# Side-chain changes at the interface of a nanobody with XisI

## The starting complex

The starting design was a 124-residue nanobody modelled against the XisI protein of Cyanophyceae, which it met with all three CDR loops and part of its framework. All structures and effects on binding were computed, and none has been tested experimentally.

Target sequence: MNGYHKQRVHGCLIHIDIINDKVWIQRDGTKTGIANELVSAGIPKDRIVLAFHPVNVRLYTDFAIA

Starting design: EVQLVESGGGVVQPGGSLRLSCAASGFSIDDYDMYWYRQAAGIERELIAAILVEDFKAIVDSVKGRFTISRDNSENTMYLQMNSLRAEDTGLYYCARGEGYKGLDYNEDAVSSWGQGTLVTVSS

Predicted complex (target, then binder):
């Protein structure tokens, strides 16, 4: 996994995996947030993992930890 | 130059309320994960609350239901509303900037900038 940087082009780099029937957002360069769009489309928060945020932070959101 | 300036700390009785402010300069507060940390005497800084770039909020269990995190992007300022304060809430409160949405490799404790801290004392 070479070549990605903190200086990503805004809105161009999105990486989502489906793991154990949950949506893992591995990369999200959008300002709106892909998680917000998924929730608006009816996906429960406990089925979405904010994988690009630190574990110690996501532990205390309404989203799935893993 | 990135600066974070906390204010609003003070002495308050148990059960009281305080509202902390973190005025940011040198960056736009809505582009970064933003945190409140607390440090009691003799203890490492601990996470209290976060507001993520997407506007999701994280509140640690020990203060959930008592503290609320928010931000005002037009004033470039983050807030921590602290209600039902207890003696164990006494400490130095820091605002902190995480890595923004530009960071692809988040790691634990990825704080890029710290404020100077504002002291909160809860005593009768």
């Amino acid at each position: 996994m070479n070549g990605y940087h903190k200086q990503r082009v805004h809105g161009c780099l999105i990486h989502i995996d489906i793991i154990n029937d949950k949506v893992w957002i591995q990369r999200d360069g959008t300002k709106t947030g892909i998680a917000n769009e998924l929730v608006s489309a009816g996906i429960p928060k406990d089925r979405i993992v904010l994988a690009f945020h630190p574990v110690n932070v996501r532990l205390y959101t309404d989203f799935a930890i893993a | 130059e990135v600066q974070l300036v906390e204010s609003g700390g003070g002495v308050v009785q148990p059960g009281g309320s305080l509202r902390l402010s973190c005025a940011a300069s040198g960056f736009s507060i809505d582009d970064y994960d933003m945190y409140w940390y607390r440090q009691a005497a003799g203890i490492e800084r601990e996470l209290i609350a976060a507001i993520l770039v997407e506007d999701f909020k994280a509140i640690v269990d020990s203060v959930k239901g008592r503290f609320t995190i928010s931000r005002d992007n037009s004033e470039n300022t983050m807030y921590l509303q602290m209600n039902s304060l207890r003696a164990e809430d006494t400490g130095l409160y820091y605002c902190a900037r995480g890595e923004g949405y530009k960071g692809l490799d988040y790691n634990e404790d990825a704080v890029s900038s710290w404020g100077q801290g504002t002291l909160v004392t809860v005593s009768s």

Residues are numbered sequentially along each chain, not by an antibody scheme. From CDR2, Leu52 lay against target His53 and Val57, Glu54 hydrogen-bonded to target His53 and Asn36, and Phe56 covered target Ala35, Asn36, Leu50 and Phe63. Binder Tyr35 and Leu47 also met target Val57, while binder Ala58, Val60 and Asp61 gathered around target Tyr60. Asp31 of CDR1 formed a salt bridge with target Lys31, and CDR3 contributed Leu104 and Tyr106. Each mutant was built from and compared with the reference, the best design up to that point.

## Leu52 and CDR3

The mutant combining L52N and D105I scored far below the starting design. Binder Leu52 had packed against target His53 and Val57, whereas binder Asp105 had no lasting partner. No reliable pose emerged, but a polar amide plausibly suited that patch less well than leucine.

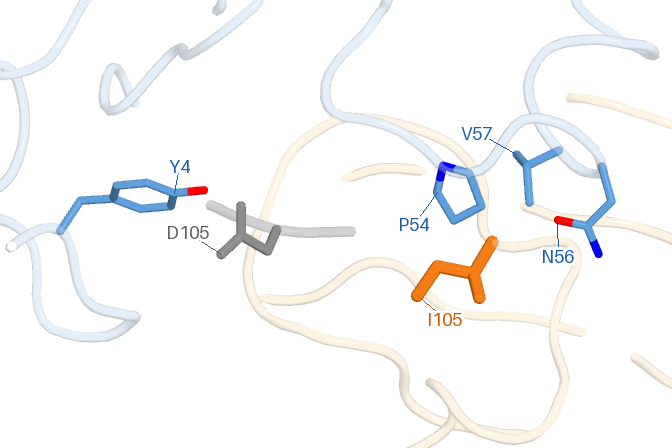
D105I overlaid on the reference pose, with the old side chain gray, the new one orange and target Tyr4, Pro54, Asn56 and Val57 blue. Dashes in these pictures mark polar contacts in a single prediction; some don't hold up in repeat predictions, and the text doesn't count them.

L52R with Y106F was predicted to impair binding. Arginine brought charge to a hydrophobic contact, and phenylalanine removed the hydroxyl from a ring that had rested on target Phe52, His53 and Pro54. The new contacts were uncertain.

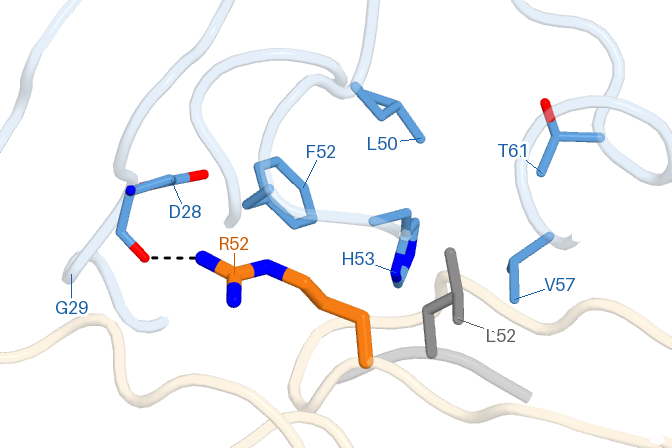
L52R near target Phe52, His53 and Val57.

L52H and Y101N together underperformed by a wide margin in silico. The mutant could not be placed reliably. Binder Tyr101 had only grazed target His10, Asp28 and Gly29, so losing the leucine seemed the likelier cause.

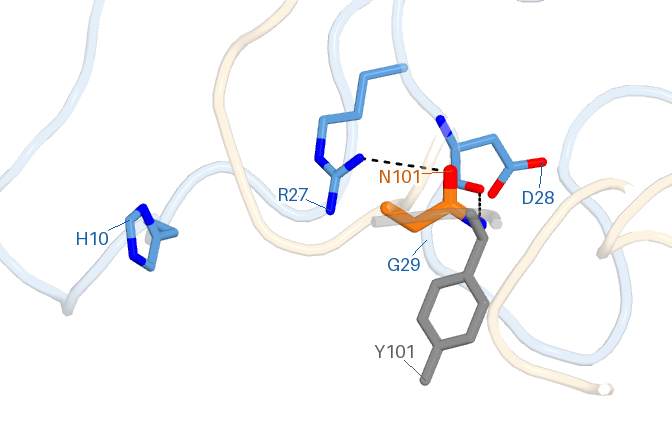
Y101N with target His10, Arg27, Asp28 and Gly29.

## CDR2 and the neighbouring CDR3 contacts

Pairing F56Y with Y106L was predicted to destabilize the complex. No dependable pose was obtained, though either a hydroxyl near the nonpolar target Leu50 and Phe63 or the loss of the CDR3 ring could have been responsible.

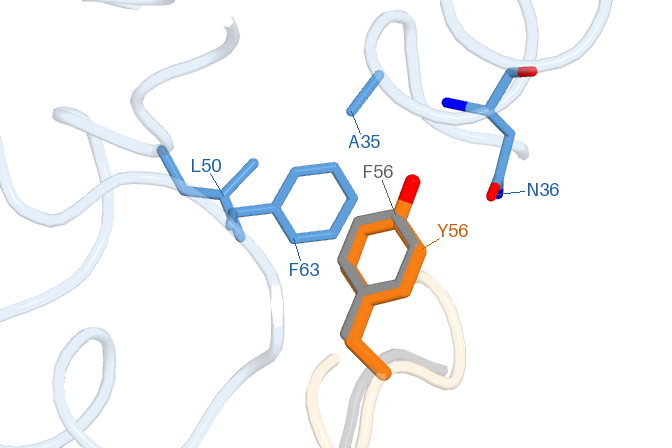
F56Y with target Ala35, Asn36, Leu50 and Phe63.

The F56D and L104A mutant scored below the reference. Its placement was unresolved, but burying a carboxylate against target Leu50 and Phe63 would probably be costly, and alanine shortened a side chain that had reached target Arg8 and Arg27.

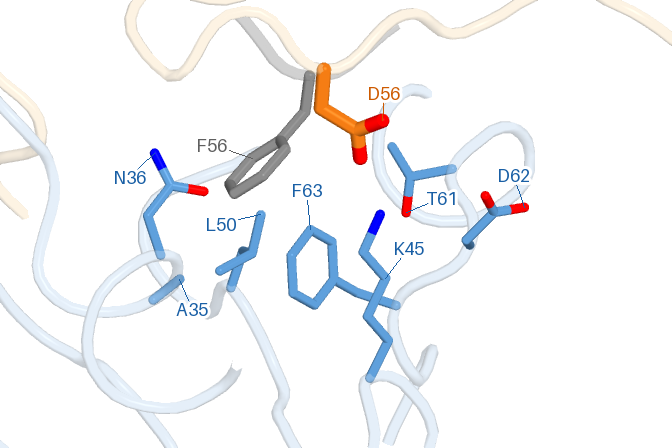
F56D among target Lys45, Leu50, Asp62 and Phe63.

L52R combined with L104D was expected to hurt binding. Both changes exchanged a packed leucine for a charged residue. Aspartate might in principle have paired with target Arg8 or Arg27, but there was no trustworthy pose to show this.

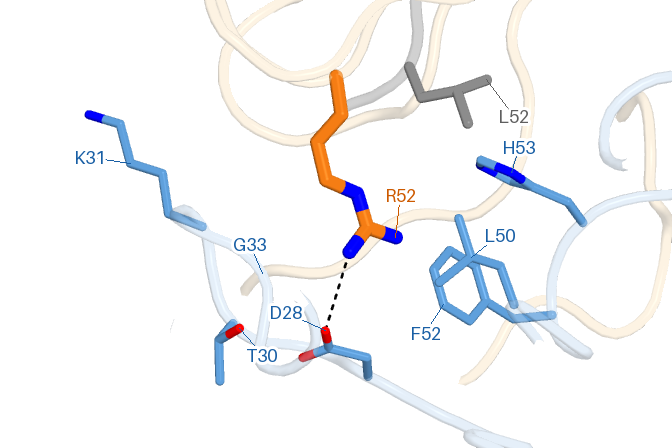
L52R near target Asp28, Phe52 and His53.

With F56I and A58T, the mutant scored about level with the reference. Isoleucine kept the contacts with target Leu50 and Phe63 but gave up Ala35 and Asn36. Threonine still lay against target Tyr60 and added a hydrogen bond to its backbone, while binder Glu54 no longer sat near the like-charged target Asp28. Gains and losses may have cancelled, and neither change was kept.

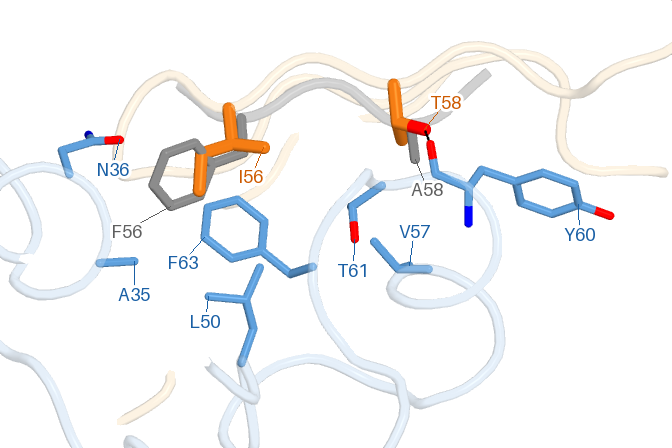
F56I and A58T with target Leu50, Tyr60 and Phe63.

A58T alongside L104S underperformed in silico. The binding geometry was uncertain. Since threonine had just been tolerated, suspicion fell on serine, which offered little to replace leucine's packing against target Arg8 and Arg27.

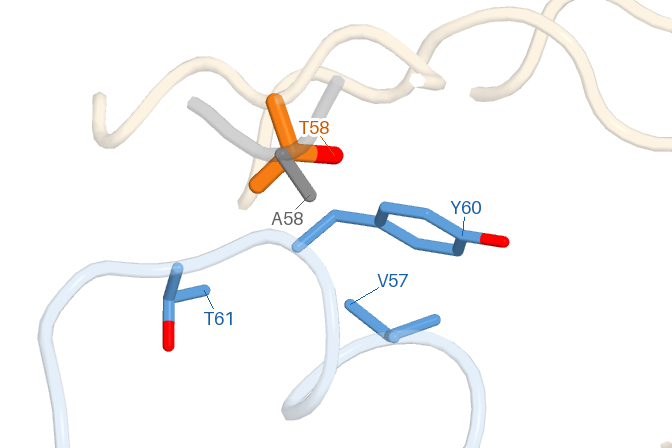
A58T beside target Val57, Tyr60 and Thr61.

F56Q and I59W were predicted to impair binding. Glutamine put a polar group where phenylalanine had covered a largely nonpolar surface, and tryptophan added bulk where isoleucine had only brushed target Tyr60. Without a settled pose, either explanation remained tentative.

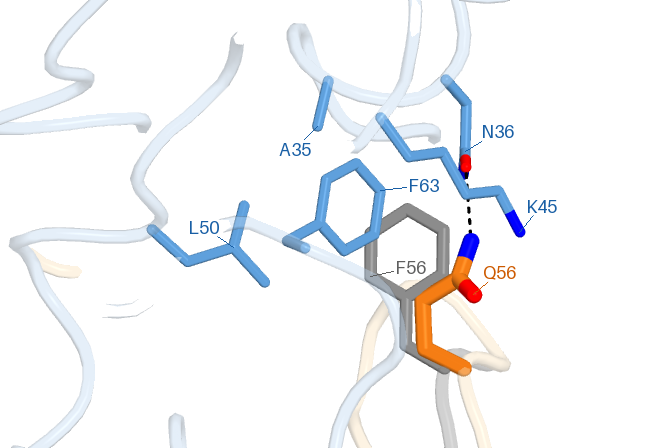
F56Q with target Ala35, Asn36, Leu50 and Phe63.

F56L with K57L outperformed the reference in silico. Binder Leu56 packed against target Leu50 and Phe63, releasing Ala35 and Asn36, while Leu57, like the lysine before it, only skimmed target Tyr60 and Thr61. The pose shifted, and binder Glu54 was no longer close to target Asp28, possibly easing repulsion. Both changes were carried into the new reference.

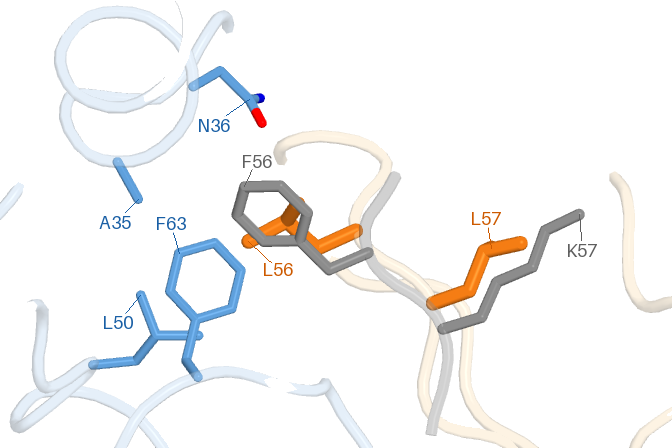
F56L and K57L with target Ala35, Asn36, Leu50 and Phe63.

## The loops around target Lys31 and Val57

The Y35R and Y101E mutant scored below this reference. Binder Tyr35 had rested on target Val57, and binder Tyr101 by now hydrogen-bonded to the backbone of target Gly29 and packed against Thr30 and Lys31. Charged side chains presumably replaced these rings poorly, although no clear pose was found.

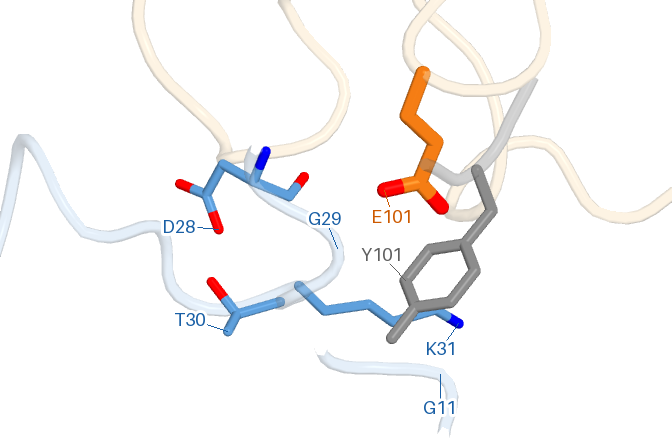
Y101E overlaid on the reference pose, near target Gly29, Thr30 and Lys31.

E54N plus Y101Q was predicted to destabilize the complex severely. Binder Glu54 had touched target Gly33, Phe52 and His53, with a hydrogen bond to His53 and a backbone-mediated one to Asn36. The mutant's contacts were unresolved, but asparagine may have been too short, and the CDR3 tyrosine was also gone.

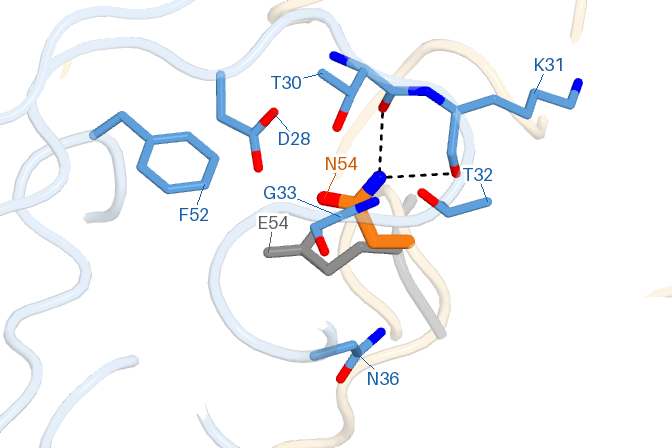
E54N among target Gly33, Asn36 and Phe52.

Y35N and A58R were expected to hurt binding greatly. One removed a ring from target Val57, and the other put a long cation where alanine had fitted against target Tyr60. Lost packing and crowding were both plausible, though the model gave no firm placement.

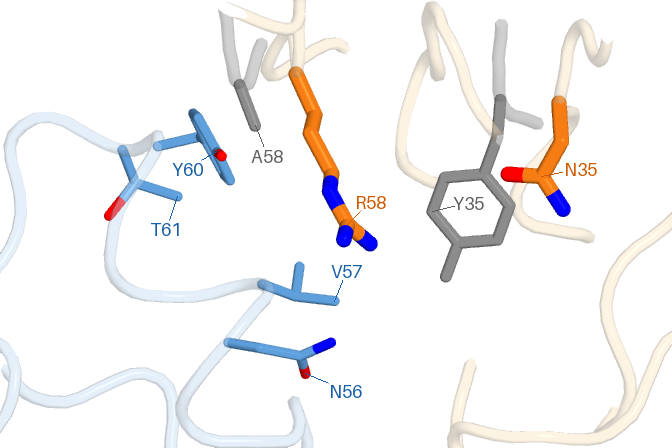
A58R and Y35N with target Asn56, Val57, Tyr60 and Thr61.

L52I together with K102W scored far below the reference. Binder Lys102 had made only glancing contact with target Asp28 and Gly29. The pose was indeterminate: tryptophan may have been too large there, or isoleucine's branching may have fitted target His53 and Val57 badly.

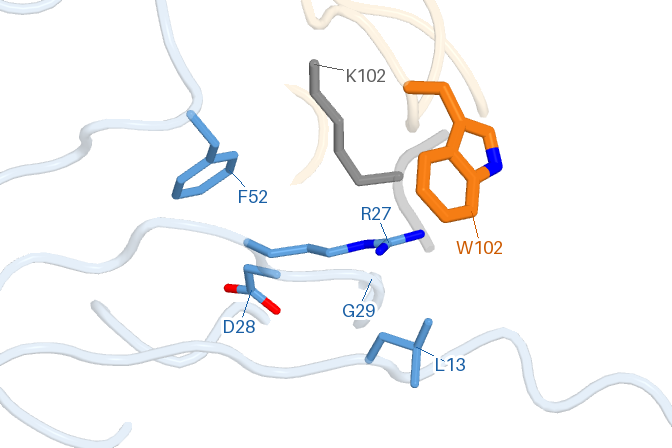
K102W overlaid on the reference pose, near target Arg27, Asp28 and Gly29.

E99N with K102G was predicted to improve binding. Binder position 99 had no persistent target contact before or after, and Gly102 merely grazed target Asp28 and Gly29, as lysine had. The contacts therefore did not explain the gain. This mutant became the reference.

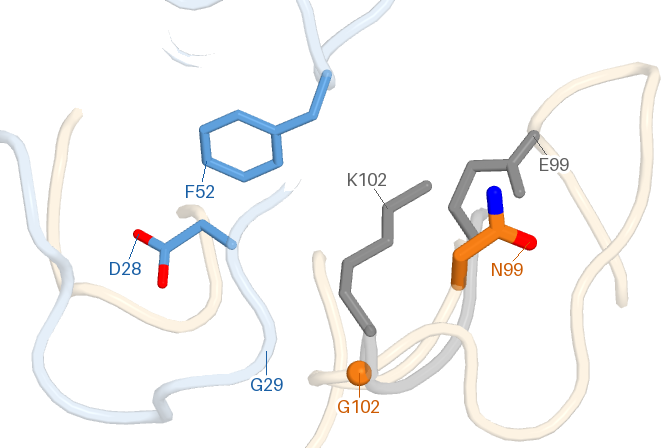
K102G and E99N with target Asp28, Gly29 and Phe52.

The D33Q and L52A mutant underperformed heavily in silico. Binder Asp33 had only light contact with target His53 at this stage, whereas Leu52 packed against both target His53 and Val57. Alanine probably left a gap, although no reliable pose confirmed it.

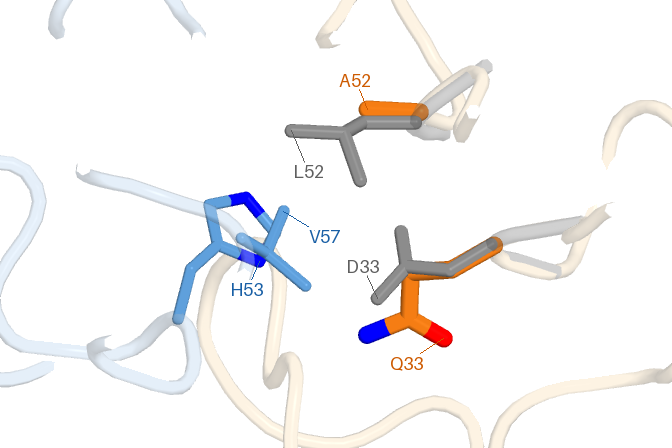
L52A and D33Q overlaid on the reference pose, beside target His53 and Val57.

D31W and I59R were predicted to impair binding sharply. Tryptophan lost the salt bridge to target Lys31 and lay against target Lys6 instead. Binder Arg59 preserved the backbone-to-backbone hydrogen bond with target Tyr60, but binder Ala58 lost contact with target Val57, as did binder Asp61 with Tyr60. The missing charge pair and looser packing may both have contributed.

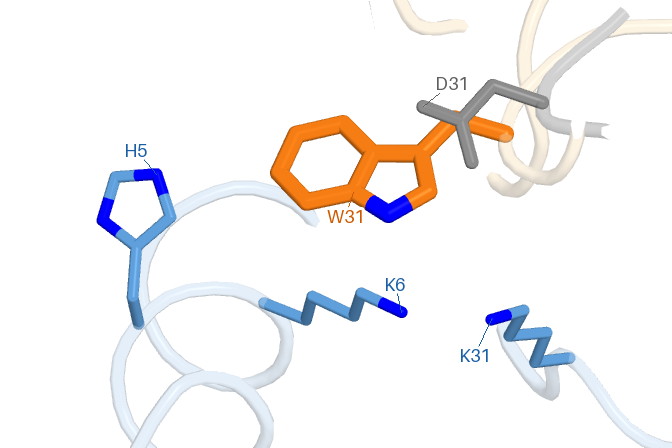
D31W with target His5, Lys6 and Lys31.

Combining D33Q with L52I gave a mutant that scored far below the reference. Its contacts could not be assigned. Isoleucine had now fared badly with different accompanying changes, suggesting that target His53 and Val57 favored leucine's particular shape, though D33Q could have shared responsibility.

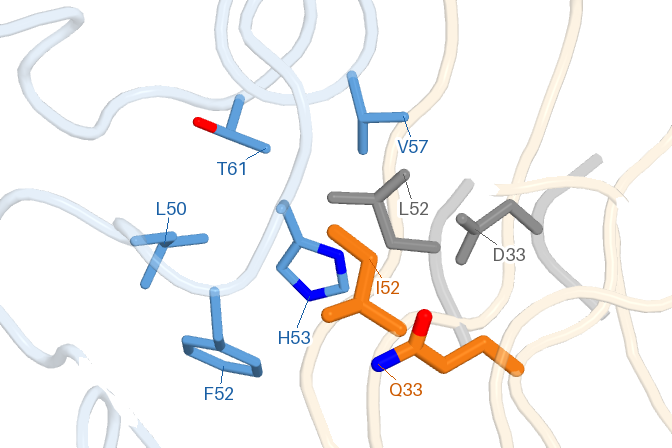
L52I and D33Q near target Phe52, His53 and Val57.

## The surfaces at target Leu50 and Pro54

L56I with A110M was predicted to stabilize the complex. Binder Ile56 retained target Leu50 and Phe63 and added Thr61. In CDR3, Ala110 had scarcely reached target Pro54, whereas methionine packed against both Pro54 and Val57. Either change may have buried more nonpolar surface, and both were kept.

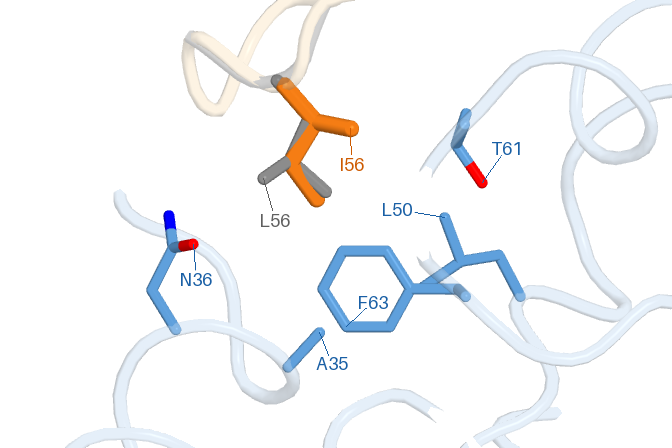
L56I with target Leu50, Thr61 and Phe63.

## The interface as a whole

This mutant was the best overall and scored far above the starting design, from which it differed by F56I, K57L, E99N, K102G and A110M.

Final design: EVQLVESGGGVVQPGGSLRLSCAASGFSIDDYDMYWYRQAAGIERELIAAILVEDILAIVDSVKGRFTISRDNSENTMYLQMNSLRAEDTGLYYCARGNGYGGLDYNEDMVSSWGQGTLVTVSS

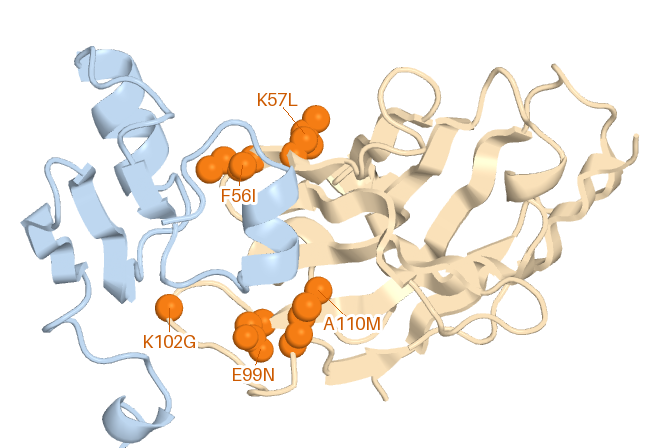
The final complex, with the target pale blue, the binder pale orange and side chains differing from the start as orange spheres.

The final interface was modelled with confidence, but because changes came in pairs, preferences at single positions remained inferences. The predictions favored hydrophobic cover of target Val57 by binder Tyr35, Leu47, Leu52, Ala58 and Met110, and a branched aliphatic residue at binder position 56 against target Leu50 and Phe63. Around this core, the favored binder kept Glu54 bonded to target His53, offered acidic Asp30 and Asp31 and aromatic Tyr101 to target Lys31, and ran residues 58 to 61 along target Tyr60.

The predictions argued against replacing binder Leu52, even with isoleucine, against polar or charged residues at position 56, and against a long cation at 58. Mutants that lost binder Asp31, Tyr35, Glu54 or Tyr101 also underperformed, as did those lacking Leu104 or Tyr106, although these last two were not among the final interface contacts.